Scientist: The target is a DUF982 domain-containing protein from Rhodobacterales: MRIHEPYFPPDRALFIIWCNPRFGQRHSIAAGTFEAVHAAWEAVQDHYPNDRLTWQQGARILQERGPPL

The starting antibody Fv, numbered sequentially along each chain, is: VH: QVQLVESGGGVVQPGRSLRLSCAASGFTFSDYWMHWVRQAPGKGLEWVAVIGYDGSKEYYADSVKGRFTISRDNSKNTLYLQMNSLRAEDTAVYYCARGMIVRGTTIGFFDIWGQGTMVTVSS VL: DIQMTQSPSTLSASVGDRVTITCRASQSVHSFLAWYQQKPGKAPKLLIYKASSLQSGVPLRFSGSGSGTEFTLTISSLQPDDFATYYCQQSFDYWTFGQGTKVEIK

The predicted pose of the binder on its target:
């Protein structure tokens, strides 16, 4: 459930980076156009080392960074 | 050296089942998404299925959904494909393929392939 | 489904030629595209990933370019080892391959 809904043009569907913790609910790190989220994805690769990060459009996973062992 | 070796192919009748295995060595198997890709004789490549690190995420091509099951056993470094209700159009060489990782991120390309195992479905 | 269409289907060339193969996606795949080489009886081999990045151990005569819906694989000076079939593959939405381009001796 979102507190707000940003508008995106139909040809720029929403992409989201999720932080998927082992315990608790997932939360978004970034959302927006492909280009904006791509830049955010590169910036957060060393962040959240114990959590699985997913770059998604809806249920579709574009990329996934697993936690280090 | 990094290696994938498929096994379990053979000749089977339509409607029967077959289980393929892929033995991995030379890398940390549990770090990688693993795929099956097939190639019918004289035809191009067709992606079949993928499984994520711990087996919790599985995706299938529409042509095999409901009939094939991908699985893995990380303790044995082995990937599996259970093929049920086989059809003539499933005849192909089946390749095991490793999902490429760059800077800890799975990027959806196949950097290591096995030699393939042939599955022939005929009367 | 994102359809990948390669052209030409077959290409005849001589050693030393500059060879260009194209791959067109039915919708944007951004830079989520790879190129593979396959010789008869062998598994495919990754050449290019993320549209333009050269895989380790692949000769520098191979290069990839493009983004969105149109991509090219170029072999700057064809060698005898390069006669093979080439496939593009997108990973933006599921995984789909082009139908292949066979490069043959002229």
């Amino acid at each position: 459930m979102r507190i707000h809904e940003p508008y995106f043009p139909p040809d720029r569907a929403l992409f989201i980076i999720w932080c998927n913790p082992r315990f608790g609910q997932r939360h978004s790190i970034a959302a927006g156009t492909f280009e904006a989220v791509h830049a955010a994805w590169e910036a957060v690769q060393d962040h959240y080392p114990n959590d699985r990060l997913t770059w998604q459009q809806g249920a579709r996973i574009l990329q996934e960074r697993g936690p280090p062992l | 050296q990094v290696q994938l070796v498929e096994s379990g192919g053979g000749v089977v009748q339509p409607g029967r089942s077959l289980r393929l295995s892929c033995a991995a060595s030379g890398f940390t198997f549990s770090d990688y998404w693993m795929h099956w890709v097939r190639q019918a004789p004289g035809k191009g490549l067709e992606w079949v299925a993928v499984i994520g690190y711990d087996g919790s995420k599985e995706y299938y091509a529409d042509s095999v959904k409901g009939r094939f099951t991908i699985s893995r056993d990380n303790s044995k470094n082995t990937l599996y494909l259970q093929m049920n209700s086989l059809r003539a159009e499933d005849t192909a060489v089946y390749y095991c393929a490793r999902g490429m990782i760059v800077r800890g991120t799975t990027i959806g390309f196949f950097d290591i392939w096995g030699q393939g195992t042939m599955v022939t479905v005929s009367s | 489904d994102i359809q990948m269409t390669q052209s030409p289907s077959t290409l005849s060339a001589s050693v030393g030629d500059r060879v260009t193969i194209t791959c067109r996606a039915s919708q944007s795949v951004h830079s989520f595209l790879a190129w593979y080489q396959q010789k008869p009886g062998k598994a495919p081999k990754l050449l290019i990933y993320k549209a333009s990045s050269l895989q380790s151990g692949v000769p520098l005569r191979f290069s990839g370019s493009g983004s969105g819906t149109e991509f090219t694989l170029t072999i700057s000076s064809l060698q005898p080892d390069d006669f093979a079939t080439y496939y593009c593959q997108q990973s933006f939405d599921y995984w789909t391959f082009g139908q292949g381009t066979k490069v043959e001796i002229k």

Colleague: Every structure and binding effect we discuss is a computational prediction, not a measurement.

Scientist: Could light-chain Phe92Trp weaken the interaction?

Colleague: Yes, it likely does. In CDR-L3, Phe92 rests against target Phe15, Phe34 and Leu62, with a backbone hydrogen bond to Arg60. Tryptophan yields no reliable pose, so excess bulk is only a guess.

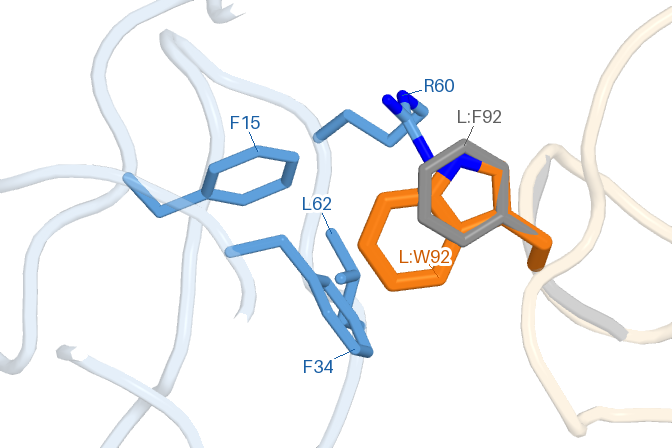
Light-chain Phe92Trp overlaid on the earlier pose near target Phe15, Phe34, Arg60 and Leu62, with the old side chain gray, the new orange and the target blue. Dashes in these pictures mark polar contacts in a single prediction; a bond that most other predictions lack is treated as absent in the text.

Scientist: Before I order heavy-chain Lys57Tyr, does it hurt binding?

Colleague: No, it's predicted to help, and becomes the template. This CDR-H2 lysine sits near target Arg52, also positive. Tyrosine keeps the Ile61 contact and presumably relieves that repulsion. Elsewhere, heavy-chain Gly104 gains a backbone hydrogen bond to target Gly66, while heavy-chain Arg103 loses its salt bridge to target Glu42.

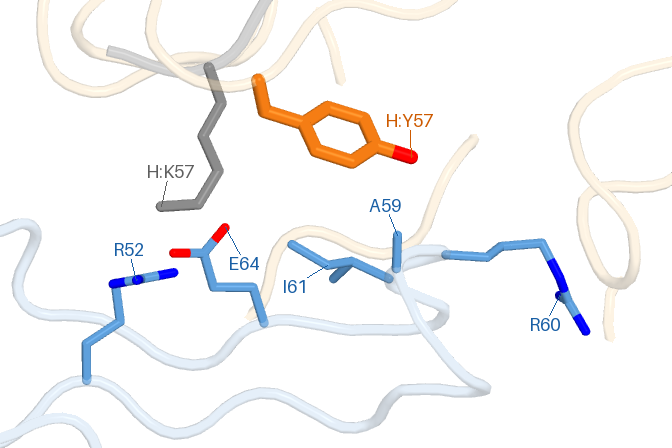
Heavy-chain Lys57Tyr near target Arg52, Ile61 and Glu64.

Scientist: Does heavy-chain Thr105Glu do anything to binding?

Colleague: Yes, the prediction is weaker binding. This CDR-H3 threonine lies along target Gln63, Glu64 and Arg65. Glutamate gains a hydrogen bond to Trp41 and a salt bridge to Arg65, but leaves the other two. Perhaps those bonds don't repay immobilizing a long, charged side chain.

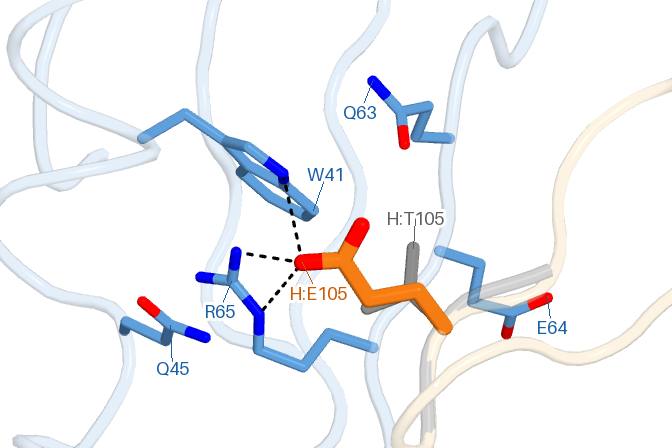
Heavy-chain Thr105Glu near target Trp41, Gln63, Glu64 and Arg65.

Scientist: Could light-chain His30Asn loosen the complex?

Colleague: Yes, probably. Both residues touch target Phe34 from CDR-L1, but with asparagine, light-chain Phe92 loses contact with target Leu62. Histidine's ring may fit this aromatic patch better.

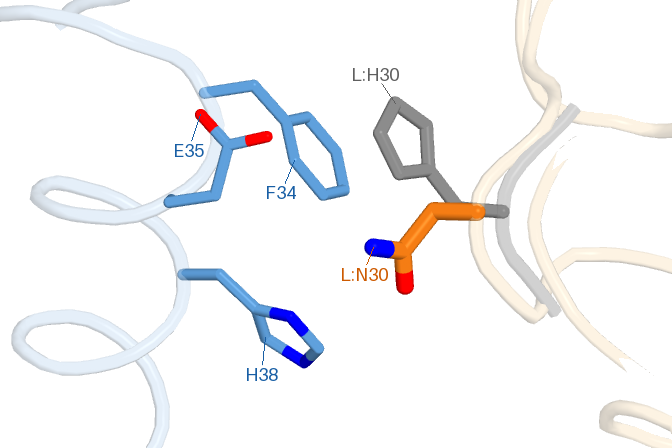
Light-chain His30Asn near target Phe34, Glu35 and His38.

Scientist: Before heavy-chain Thr105Ser goes on the order sheet, does it hurt?

Colleague: Yes, predicted binding suffers. Serine hydrogen-bonds to target Gln45 but gives up threonine's packing along Gln63, Glu64 and Arg65, suggesting the missing methyl group provides useful contact.

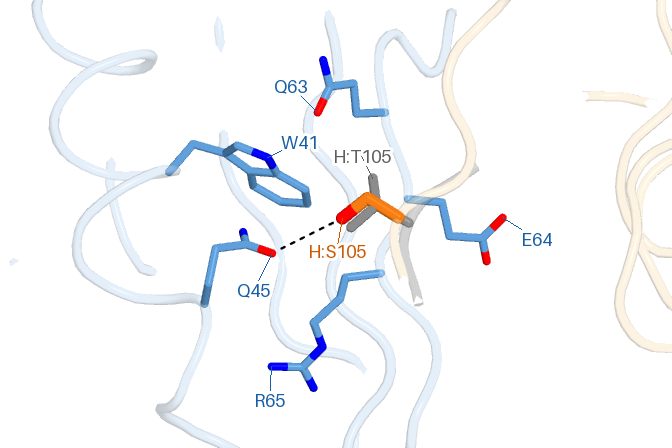
Heavy-chain Thr105Ser near target Gln45, Gln63, Glu64 and Arg65.

Scientist: Does light-chain His30Met affect binding at all?

Colleague: Yes, it's expected to weaken it. Methionine keeps target Phe34 and reaches His38, but the pose shifts. Heavy-chain Arg103 gains a salt bridge to target Asp46, while heavy-chain Gly104 loses its backbone bond and heavy-chain Thr105 some packing. That may be a poor trade.

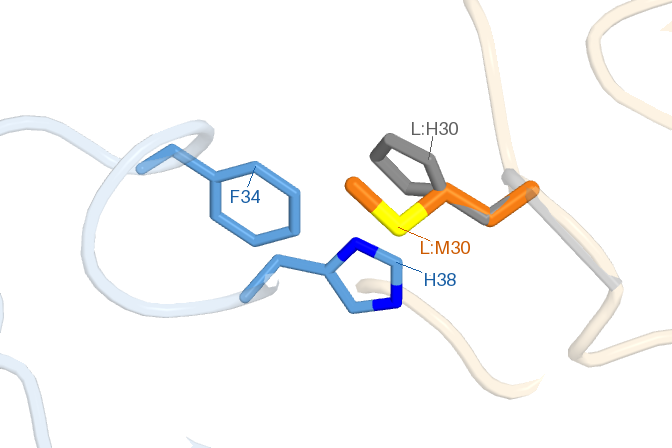
Light-chain His30Met near target Phe34 and His38, with the old binder overlaid on the new pose.

Scientist: Might light-chain His30Tyr weaken the interaction?

Colleague: Yes, it likely does. Tyrosine meets target Phe34 just as histidine does, so the contacts don't explain the drop. Evidently a ring alone isn't enough.

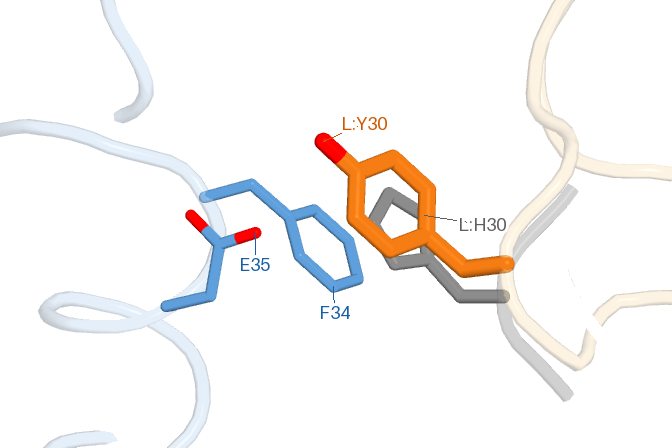
Light-chain His30Tyr near target Phe34 and Glu35.

Scientist: If I order light-chain Phe92Met, does binding suffer?

Colleague: No, it's essentially neutral in the prediction, so the template keeps phenylalanine. Methionine preserves contact with target Phe15, Phe34 and Leu62, plus the backbone bond to Arg60. A flexible hydrophobic chain apparently serves as well as the ring.

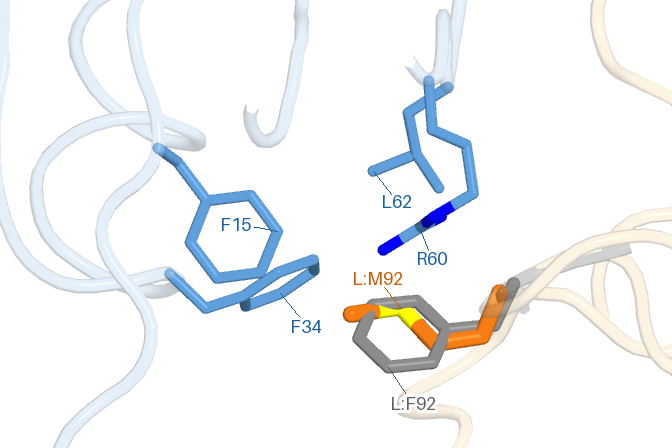
Light-chain Phe92Met near target Phe15, Phe34, Arg60 and Leu62.

Scientist: Does heavy-chain Ile107Ser do anything?

Colleague: Not really; predicted binding is similar, and the template stands. This CDR-H3 isoleucine only grazes target Gln63, and serine makes no lasting contact, so there seems little to lose. Heavy-chain Gly104's backbone bond disappears, perhaps offset by new packing on target Trp41 and Gln63.

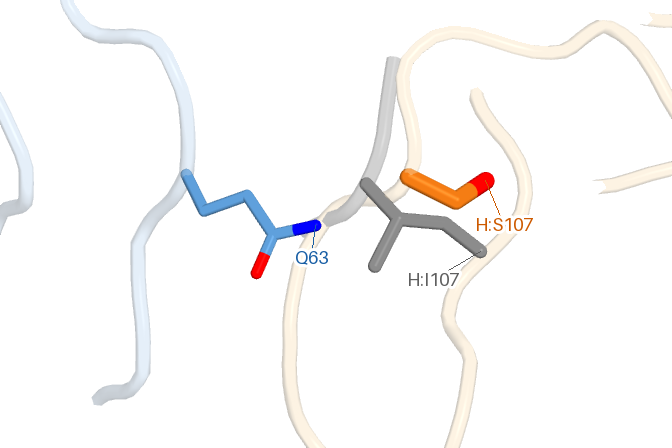
Heavy-chain Ile107Ser near target Gln63.

Scientist: Could light-chain Phe32Met weaken the grip?

Colleague: Yes, that's likely. This CDR-L1 phenylalanine spans target Phe34, Trp55 and Leu62. Methionine misses Trp55, suggesting that a broad ring is needed to cover all three.

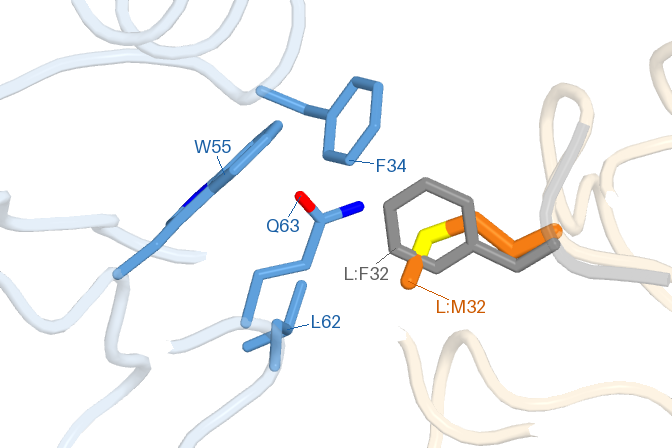
Light-chain Phe32Met near target Phe34, Trp55 and Leu62.

Scientist: Before I order heavy-chain Thr105Val, is there a binding cost?

Colleague: No, it's predicted to help, and joins the template. Valine keeps threonine's branched shape and its contacts with target Gln63 and Arg65, though not Glu64. Threonine's hydroxyl has no target hydrogen bond in the outgoing template, so swapping it for methyl may avoid stripping water from a polar group for no return.

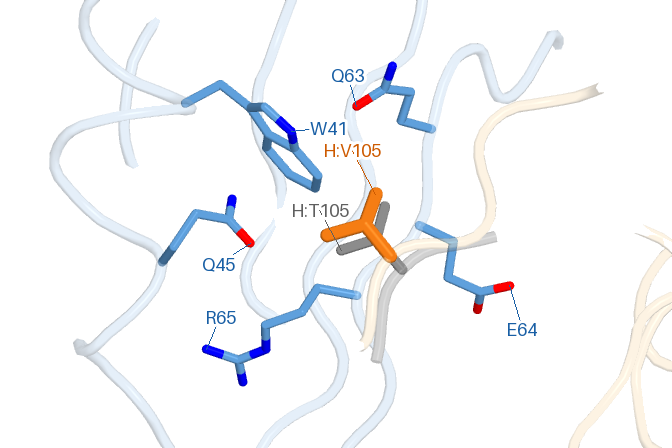
Heavy-chain Thr105Val near target Gln63, Glu64 and Arg65.

Scientist: Does heavy-chain Asp31Trp change binding at all?

Colleague: Not really, by the prediction, so aspartate stays. It has no consistent target contact from CDR-H1, whereas tryptophan reaches Leu69. Touching that terminal, possibly mobile target residue seems to add little by itself.

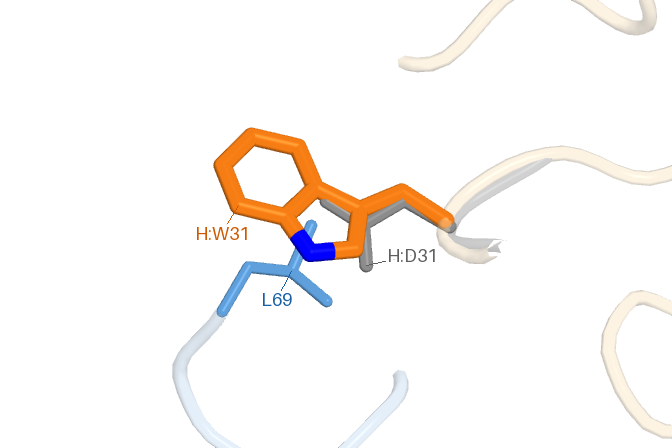
Heavy-chain Asp31Trp near target Leu69.

Scientist: Could heavy-chain Gly104Gln weaken the interaction?

Colleague: Yes, the predicted loss is large. This CDR-H3 glycine just brushes target Glu64, Arg65 and Gly66, while glutamine packs against Arg65. Those contacts don't explain so big a drop; the loop may need glycine's small size or unusual backbone freedom.

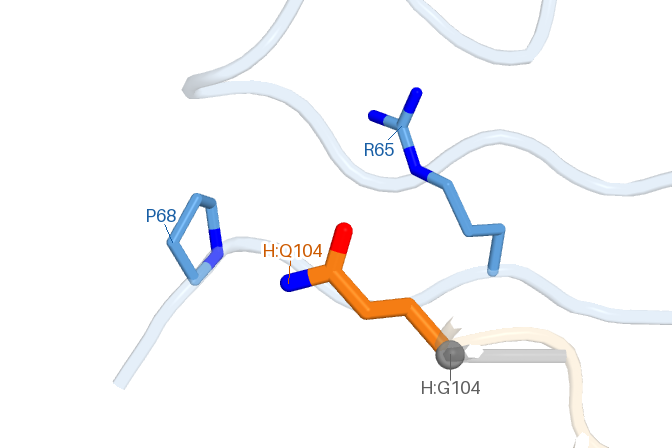
Heavy-chain Gly104Gln near target Arg65 and Pro68.

Scientist: Before heavy-chain Tyr57Trp goes on the sheet, does it hurt?

Colleague: Yes, modelled binding suffers. Both rings contact target Ile61, and heavy-chain Tyr59 even gains hydrogen bonds to the backbone of target Ala59 and Ile61. The contacts leave the loss unexplained.

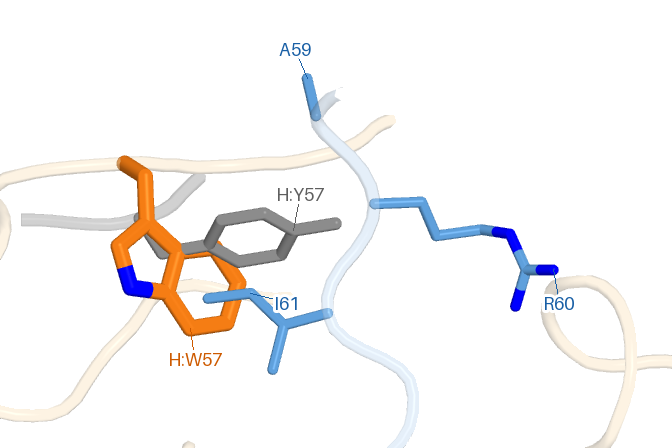
Heavy-chain Tyr57Trp near target Ala59, Arg60 and Ile61.

Scientist: Does heavy-chain Val105Asp make any difference?

Colleague: Not really; it's predicted to be neutral, and valine stays. Aspartate trades valine's contact with target Gln63 for packing and a hydrogen bond with Trp41, plus a salt bridge to Arg65. Glutamate makes the same bonds yet fares worse, so length may matter more than charge.

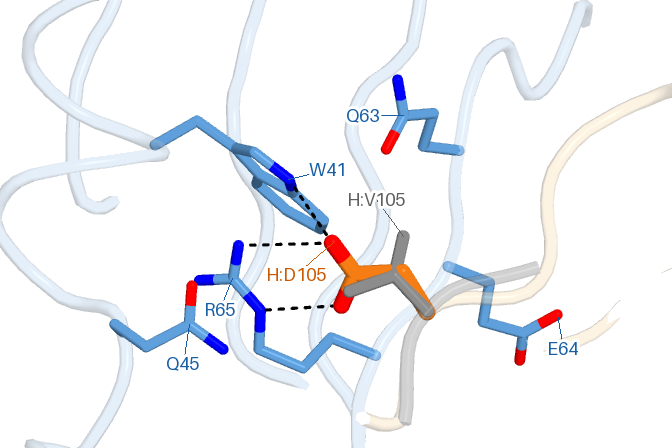
Heavy-chain Val105Asp near target Trp41, Gln63 and Arg65.

Scientist: Might heavy-chain Tyr53Arg weaken the interaction?

Colleague: Unlikely; it's expected to strengthen it, and enters the template. This CDR-H2 tyrosine leans on target Arg52 and Glu64. Arginine instead forms a salt bridge with Glu64, hydrogen-bonds to Pro67's backbone and touches Leu69. Heavy-chain Tyr57 also gains a hydrogen bond to target Ile61's backbone. Pairing the acid with a positive charge plausibly drives the gain.

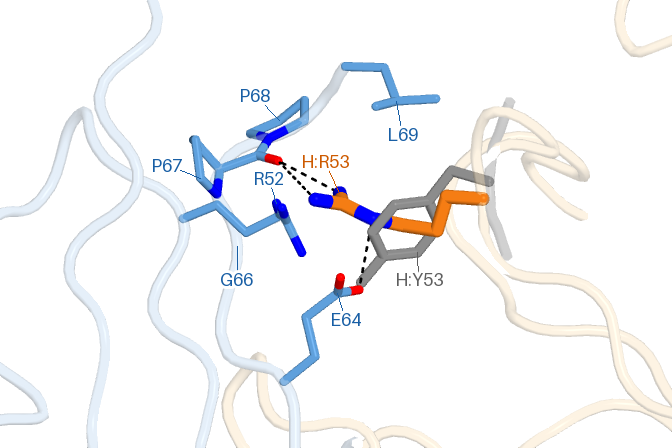
Heavy-chain Tyr53Arg near target Arg52, Glu64, Pro67 and Leu69.

Scientist: If I order heavy-chain Trp33Asn, does it hurt?

Colleague: Yes, predicted binding suffers. This CDR-H1 tryptophan covers target Ile61 and Glu64 and hydrogen-bonds to the latter. Asparagine keeps only the hydrogen bond. Heavy-chain Arg53's salt bridge and heavy-chain Tyr57's hydrogen bond vanish too, suggesting the large ring supports its neighbors.

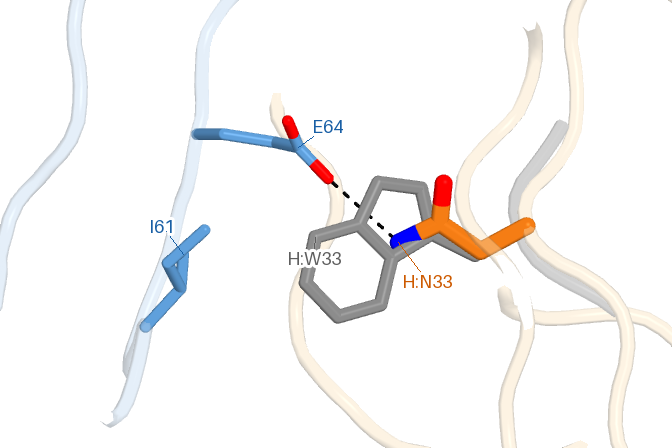
Heavy-chain Trp33Asn near target Ile61 and Glu64.

Scientist: Which candidate is best overall?

Colleague: The template with heavy-chain Tyr53Arg + Lys57Tyr + Thr105Val. It's predicted to bind far better than the start, with moderate confidence in the interface: VH: QVQLVESGGGVVQPGRSLRLSCAASGFTFSDYWMHWVRQAPGKGLEWVAVIGRDGSYEYYADSVKGRFTISRDNSKNTLYLQMNSLRAEDTAVYYCARGMIVRGVTIGFFDIWGQGTMVTVSS VL: DIQMTQSPSTLSASVGDRVTITCRASQSVHSFLAWYQQKPGKAPKLLIYKASSLQSGVPLRFSGSGSGTEFTLTISSLQPDDFATYYCQQSFDYWTFGQGTKVEIK

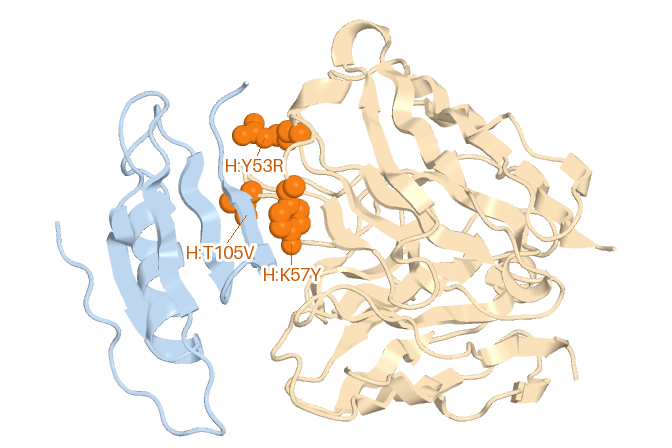
The final complex, target pale blue and binder pale orange, with changed side chains as orange spheres.

Scientist: So what does this target want from a binder?

Colleague: The predictions favor hydrophobic cover over its Phe15, Phe34, Trp55 and Leu62: phenylalanine at light-chain 32, phenylalanine or methionine at light-chain 92, and histidine at light-chain 30. Beside that patch, light-chain Asp93 pairs with target Arg60.

Around target Ile61 and Glu64, they favor heavy-chain Trp33, Arg53 and Tyr57, with heavy-chain Thr106 bonding backbone to backbone with Glu64. Heavy-chain 104 is best left as glycine, and 105 suits a short side chain that still packs on target Arg65, either valine or aspartate.

They disfavor lysine at heavy-chain 57 beside target Arg52, tryptophan there or at light-chain 92, serine or glutamate at heavy-chain 105, and giving up the rings at heavy-chain 33 or light-chain 32. The edits at heavy-chain 31 and 107 change little, and extra contacts alone don't ensure better predicted binding.